The target is a CENP-V/GFA domain-containing protein, and the binder is a 124-residue nanobody. The site combines a short helix and the loop after it, neighboring strands and loops, and the target's C-terminal stretch.

Target sequence: MSKTYSGSCHCGLIKFEVLADIDHLRECNCSICIRRGALNFRVPAENLTVLTPLENAVLYQWGSETAEDYFCPKCGILPFRKPSQLTKAEIEAGKIPFTGWAVNARCLSGLNISQIPIVKIDGASL

Starting nanobody: EVQLVESGGGLVQPGGSLTLSCAASGFTIRIYVVAWYRQAPGKKRELVAGINIDGNTYYMDSVKGRFTISRDNAKNSVYLQMNSLRAEDTAVYYCATRKTGDDYVGNESKMDLWGQGTLVTVSS

Predicted complex (target, then binder):
Amino acid sequence: MSKTYSGSCHCGLIKFEVLADIDHLRECNCSICIRRGALNFRVPAENLTVLTPLENAVLYQWGSETAEDYFCPKCGILPFRKPSQLTKAEIEAGKIPFTGWAVNARCLSGLNISQIPIVKIDGASL
Amino acid sequence: EVQLVESGGGLVQPGGSLTLSCAASGFTIRIYVVAWYRQAPGKKRELVAGINIDGNTYYMDSVKGRFTISRDNAKNSVYLQMNSLRAEDTAVYYCATRKTGDDYVGNESKMDLWGQGTLVTVSS
Repeated sequence: MSKTYSGSCHCGLIKFEVLADIDHLRECNCSICIRRGALNFRVPAENLTVLTPLENAVLYQWGSETAEDYFCPKCGILPFRKPSQLTKAEIEAGKIPFTGWAVNARCLSGLNISQIPIVKIDGASL
Repeated sequence: EVQLVESGGGLVQPGGSLTLSCAASGFTIRIYVVAWYRQAPGKKRELVAGINIDGNTYYMDSVKGRFTISRDNAKNSVYLQMNSLRAEDTAVYYCATRKTGDDYVGNESKMDLWGQGTLVTVSS
């Protein structure tokens, strides 16, 4: 059952709400995800509402520059991102495109992460 | 023991319908990618449909609008509903999964658990 969660970075400069049925968390081993220590959950774009101006966050991009990683410039926390756009080759290999938000569940209030299954994602070998 | 068991194959006339089942035992299918492949005599095995951990689906072009993949977590099973069947759909159908999750539903070489297959014959 979907629920609305409140979320923020540590210092409060970035605040948001997400509507989700959080029944698993994604742990990716790619270079940025392992450094972020994030446990992500994916939602459609309409299910995340950023309550503070999005410009409060710093946008980080690298590589193909299709992913959007949002960082708090004050406390350094990364509450959410938009995953990379897929290449034609990746889609033809059976990778499913995604155009919503990946939300860092560690930033959500009232979520018991220890009772949620973690799915390992092999982003490093892609 | 960890296994996938397909069922629901059979003989059906063109335009008919079948529902294939893929039952998992020894692991919880909900957080894994599941794909259906098929192999017709003398042909390469081909990806038909897949469902990822987020519930998003993939279909090969020739089955879009006719086939529907779904997951029933309570029964630890994945289904392939096949409607408007055609003679070219005749094949042995296999379900396959990876024990670790990712976004890929279709890379045959990365599938590490396969069922034994169920035969679907579409013939008048």

Every structure and binding effect described here is a computational prediction, not a measurement. Each round applies its swaps to the best design so far, the incumbent. Swapped residues always belong to the nanobody.

Round 1 makes D54E in CDR2 and D102S in CDR3, and the pair ranks far better than the start. The starting nanobody has no reliable placement on the target. Now E54 forms a salt bridge with target R26, hydrogen-bonds to H24 and rests against H24 and R42, while binder S102 makes no lasting contact. Glutamate's extra methylene plausibly brings the charge within reach of this basic patch, though removing the acid at 102 may also help. Both swaps carry forward.

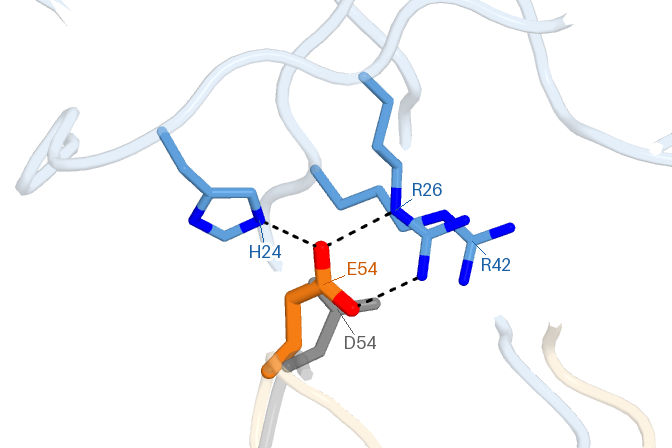
D54E beside target H24, R26 and R42, with the old side chain gray, the new one orange and target residues blue. These views use one predicted model apiece and draw its polar contacts as dashes; the discussion ignores those that don't recur across predictions.

Round 2, T57L in CDR2 with G106F in CDR3, is predicted to be strongly deleterious. In the incumbent, T57 grazes target I96 and P97, and G106 grazes target A93 and G94. The variant cannot be placed with confidence. There may be little room for larger hydrophobic groups here, or CDR3 may need glycine's backbone freedom.

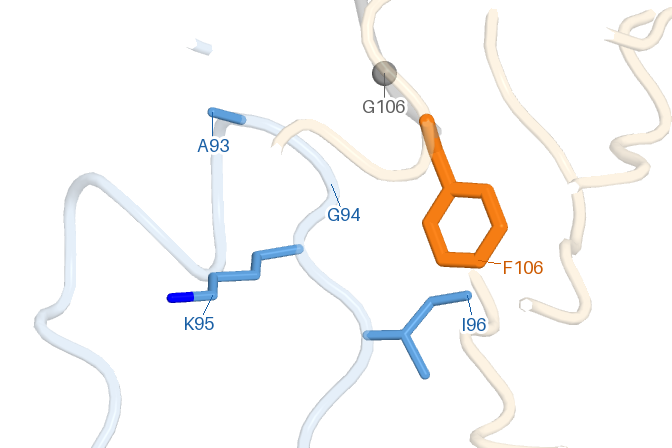
G106F overlaid on the incumbent's pose, near target A93, G94, K95 and I96.

In round 3, E54S and D103M rank far worse. E54 had been engaging the basic patch, while CDR3's D103 had salt bridges to target R26 and R42 and a backbone-to-backbone hydrogen bond with target I96. With both acids gone, no convincing complex emerges. Lost charge pairing is the natural inference, though the blame cannot be divided between the swaps.

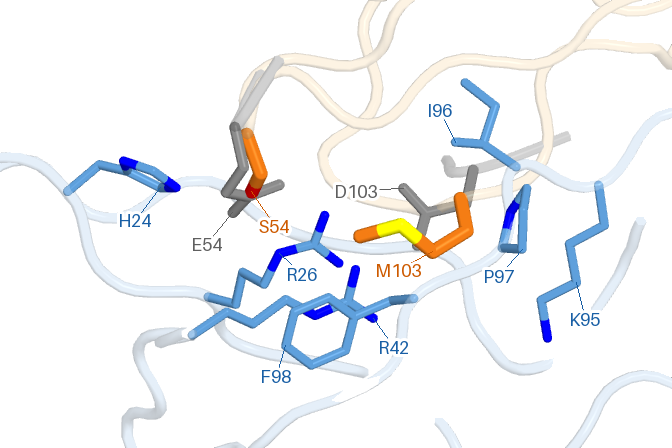
D103M and E54S overlaid on the incumbent's pose, with target H24, R26, R42 and I96.

Round 4 combines Y104K and V105F, and the result underperforms badly in silico. Binder Y104 normally lies against target A93, G94, K95 and L126. Next door, V105 leans on target I96 and hydrogen-bonds to G94, backbone to backbone. The variant has no dependable pose. Lysine probably substitutes poorly for a flat ring, and phenylalanine may crowd the backbone pairing.

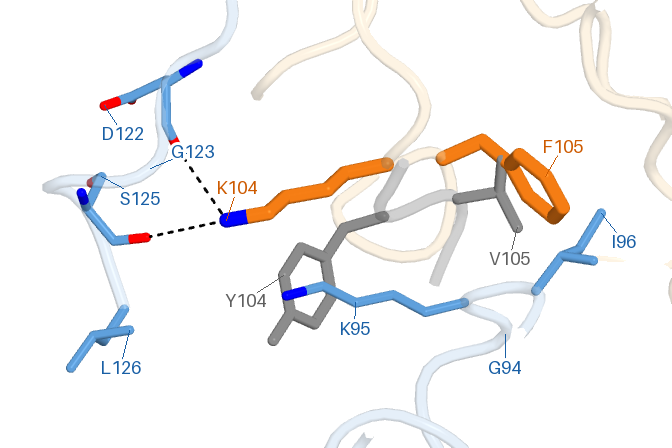
Y104K and V105F with target G94, K95, I96 and nearby C-terminal residues, including L126.

R98K and Y104T, both in CDR3, make up round 5 and are computed to be highly unfavorable. Both original residues reach target L126: R98 hydrogen-bonds to its backbone and Y104 sits against it. Placement becomes uncertain after the swaps. Threonine offers much less surface than tyrosine, and lysine may not reproduce arginine's bonding geometry.

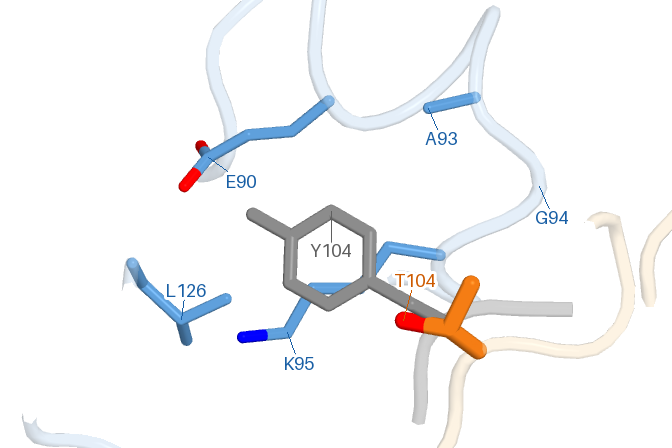
Y104T near target E90, A93, G94, K95 and L126.

Round 6 tries D103W with N107F, which is predicted to weaken binding sharply. Binder N107 only brushes target L126, so it has little to lose, whereas D103 pairs with the target arginines. The new model is too uncertain to read contacts from, but a bulky neutral ring in place of that acid is the likelier cause.

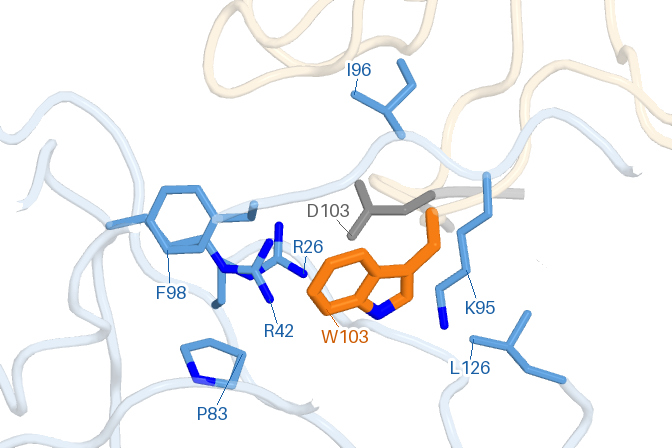
D103W among target residues including R26, R42, I96 and F98.

Round 7 brings Y104Q and N107D, and the design ranks worse. This time a pose survives. Q104 only skims target A93, G94 and K95 and no longer reaches L126, while D107 has no stable partner. Binder D103 gains packing against target I96, evidently not enough to compensate. The thinner contact at 104 suggests that the ring's broad face matters.

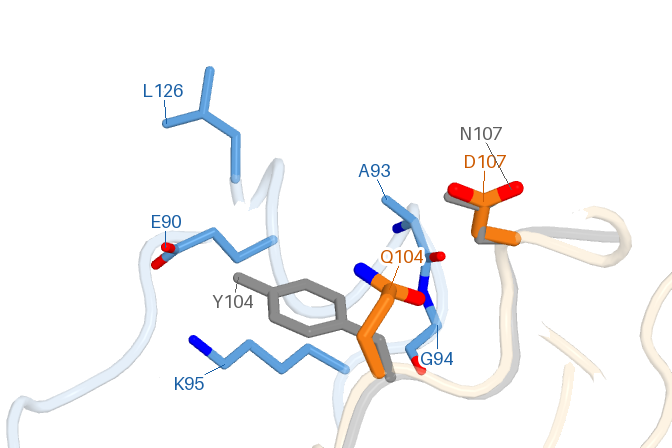
Y104Q and N107D with target E90, A93, G94, K95 and L126.

With D103Y and V105N, round 8 ranks far worse. The swaps remove the carboxylate facing target R26 and R42 and the hydrophobic group against I96, and the nanobody finds no clear docking position. The backbone atoms that made hydrogen bonds are still there, so the original side chains presumably help hold them in register.

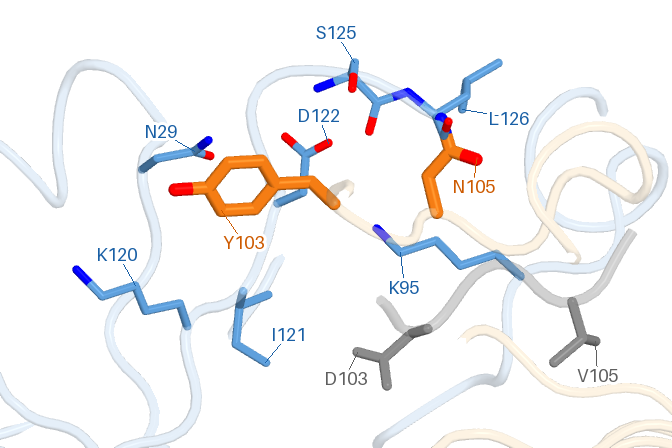
D103Y and V105N overlaid on the incumbent's pose, with target residues including K95, K120, D122 and L126.

Round 9 pairs D103S with N107R and is predicted to be very deleterious. The incumbent's salt bridges at 103 and light touch on target L126 at 107 give way to an unreliable model. Serine is small, so bulk alone is unlikely to explain the results at 103. Missing charge fits them all, although the added arginine could also hurt.

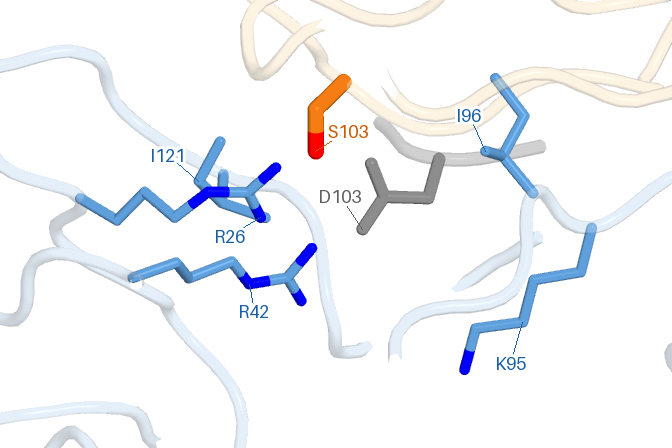
D103S overlaid on the incumbent's pose, near target R26, R42, K95, I96 and I121.

In round 10, N56S and Y104T underperform in silico by a wide margin. CDR2's N56 has only glancing contact with target R42, I96, P97 and F98, and the variant yields no trustworthy pose. Y104T has now fared similarly with different partners, which points toward lost tyrosine packing without isolating it.

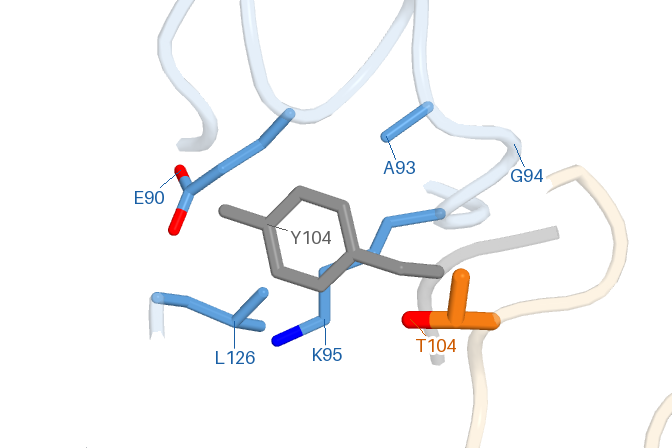
Y104T shown with target E90, A93, G94, K95 and L126.

Round 11 introduces G50L in CDR2 and N107L, a combination computed to be strongly unfavorable. G50 sits at the fringe of target I96, as N107 does with target L126, and the variant has no well-defined placement. Such faint contacts explain little, though leucine may not fit where glycine stood.

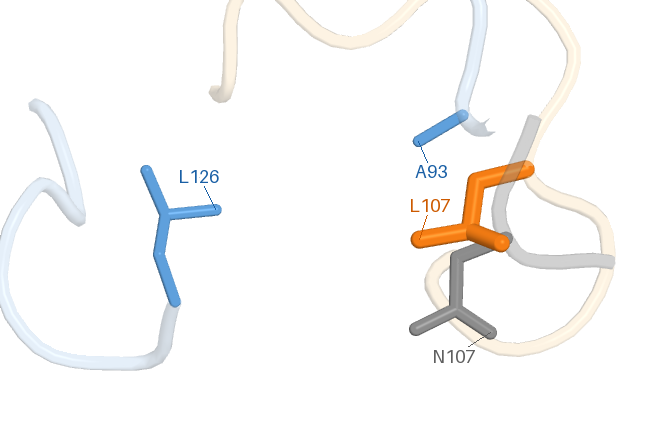
N107L near target A93 and L126.

Round 12, N56I plus R98K, ranks far worse. I56 settles against target I96 and F98, and binder D103 gains packing on I96. However, K98 loses arginine's hydrogen bond to the target L126 backbone, and binder Y104 also lets go of L126. Extra hydrophobic contact on the loop seems not to repay the loss at the target's tail, though either swap could be responsible.

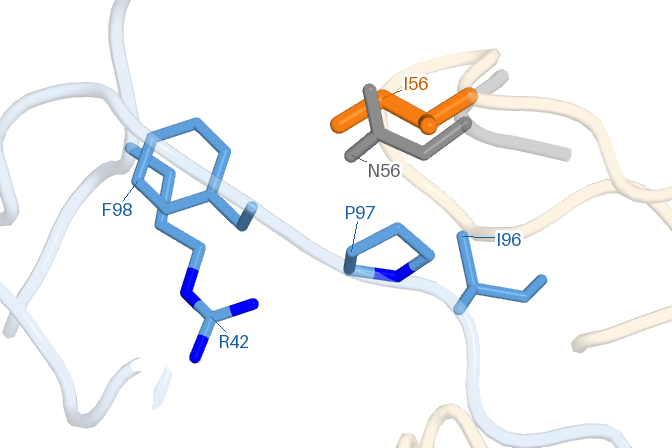
N56I beside target R42, I96, P97 and F98.

Round 13 makes T100D and M111F in CDR3, and the variant outperforms the incumbent in silico. T100 simply rested on target D122. D100 forms a main-chain hydrogen bond with target I121 and also bonds to the backbone of D122, despite bringing like charges close. F111, like the methionine, has no persistent contact.

Elsewhere, binder K110 gains a salt bridge to target D122 and hydrogen bonds to S125, while binder E54 loses its contacts with target H24. A better seating of CDR3 along the C-terminal stretch is a reasonable explanation, and either swap might promote it. This becomes the incumbent.

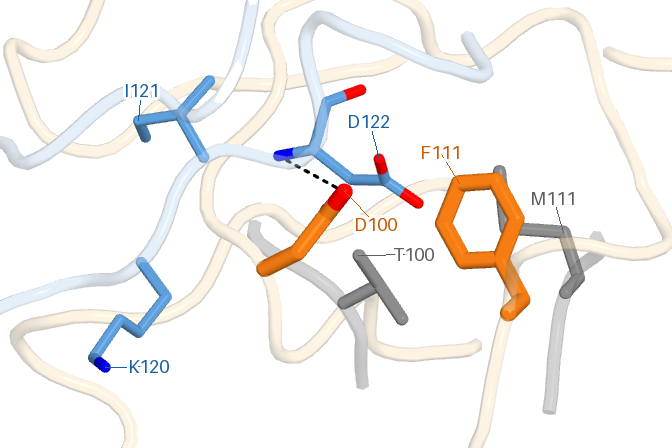
T100D and M111F with target K120, I121 and D122.

Round 14 tests N56I with D103F and is predicted to weaken binding greatly. In the updated incumbent, N56 lightly touches target I96, P97 and F98, and D103 keeps its R42 salt bridge and backbone bond to I96. The variant cannot be docked reliably. Since a pose survived N56I in round 12, suspicion falls mainly on the missing acid.

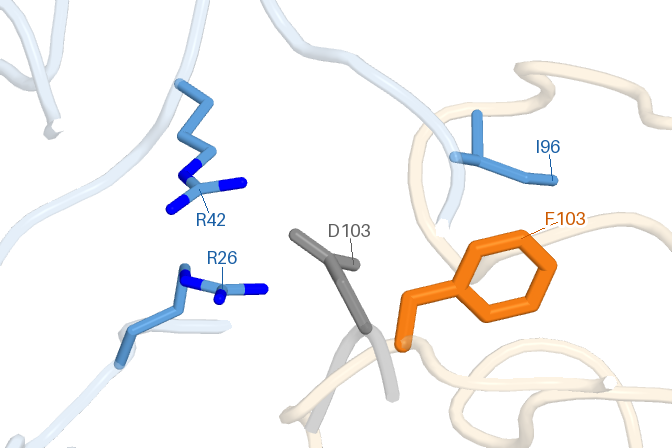
D103F near target R26, R42 and I96.

N52R and D103L, in round 15, rank far worse. CDR2's N52 had been nestled against target I96, the same residue whose backbone D103 binds. No credible pose remains. Removing an acid and adding a base near the target's arginines probably makes for a poor electrostatic match.

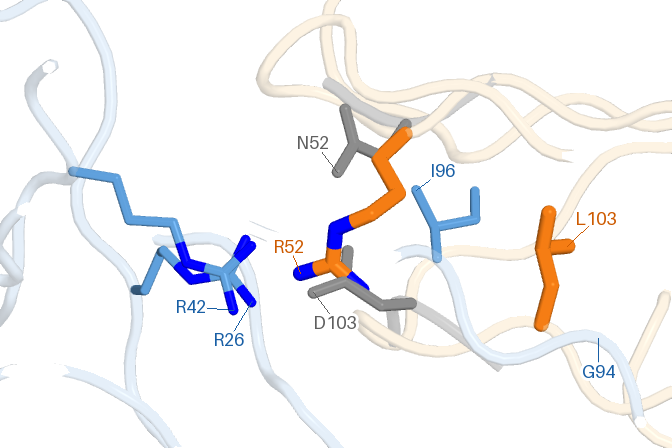
D103L and N52R overlaid on the incumbent's pose, with target R26, R42, G94 and I96.

Round 16 combines R30D in CDR1 with V105T and is computed to be very unfavorable. R30 had a salt bridge with target D23, while V105 lay against target G94 and I96 and bonded to the G94 backbone. The variant's placement is unresolved. Aspartate would be expected to repel D23, and threonine, though shaped like valine, puts a hydroxyl into a nonpolar contact.

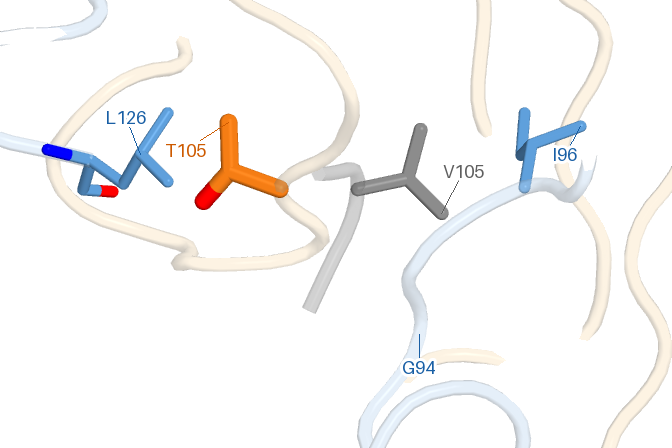
V105T overlaid on the incumbent's pose, near target G94, I96 and L126.

Round 17 applies Y32R in CDR1 and N107D, and the design ranks better. Neither residue at 32 holds a steady contact, and D107 gives up the hydrogen bond that N107 was by now making to the target L126 backbone. Binder D100 gains packing on target I121 and sheds its close like-charge approach to D122. Meanwhile, Y104 loses target L126 and K110 loses its salt bridge. These mixed changes do not clearly explain the gain, which may be indirect. Both swaps are kept, and N107D's presence here suggests that Y104Q was the liability in round 7.

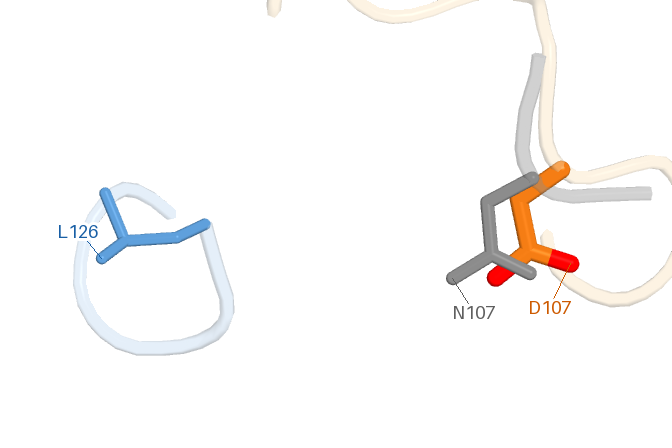
N107D beside target L126.

The round 17 design is the overall best. It carries Y32R, D54E, T100D, D102S, N107D and M111F, ranks far better than the start and has a confidently predicted interface.

Final sequence: EVQLVESGGGLVQPGGSLTLSCAASGFTIRIRVVAWYRQAPGKKRELVAGINIEGNTYYMDSVKGRFTISRDNAKNSVYLQMNSLRAEDTAVYYCATRKDGSDYVGDESKFDLWGQGTLVTVSS

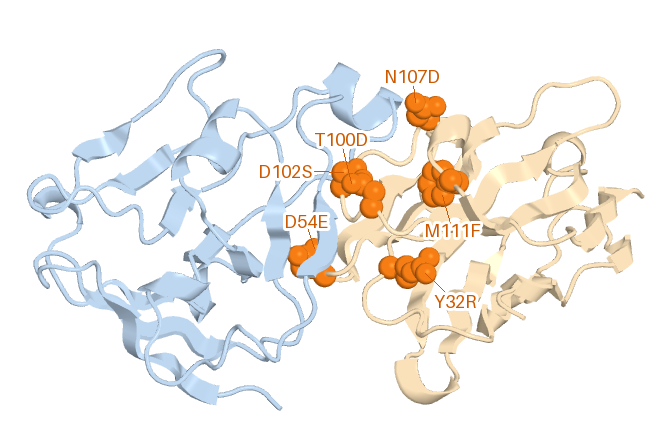
The final complex, with the target pale blue, the nanobody pale orange and side chains that differ from the start as orange spheres.

Against this target, the predictions chiefly favor acids facing the arginine patch: glutamate at binder position 54 for target R26 and R42, and aspartate at 103 for R42. The opposite charge suits position 30, where arginine pairs with target D23, while binder I31 and I53 supply hydrophobic contact with target H24 and V119.

Along the target's helix and following loop, they favor a tyrosine ring at 104 over A93, G94 and K95, and a compact nonpolar valine at 105 against G94 and I96. Binder N52 also rests on target I96, and Y58 hydrogen-bonds to the target E92 backbone. CDR3 pairs its own backbone with the target's, 101 with K120, 103 with I96 and 105 with G94, and aspartate at 100 fits against target I121 and D122.

The predictions argue against removing the acid at 103, replacing the ring at 104, making 105 bulky or polar, or trading R98 for lysine. Large hydrophobic groups at lightly touching positions such as 50, 56, 57, 106 and 107 also appeared only in designs that ranked far worse. All swaps came in pairs, so these preferences are inferences, firmest at 103 and 104, where the pattern repeats with different partners.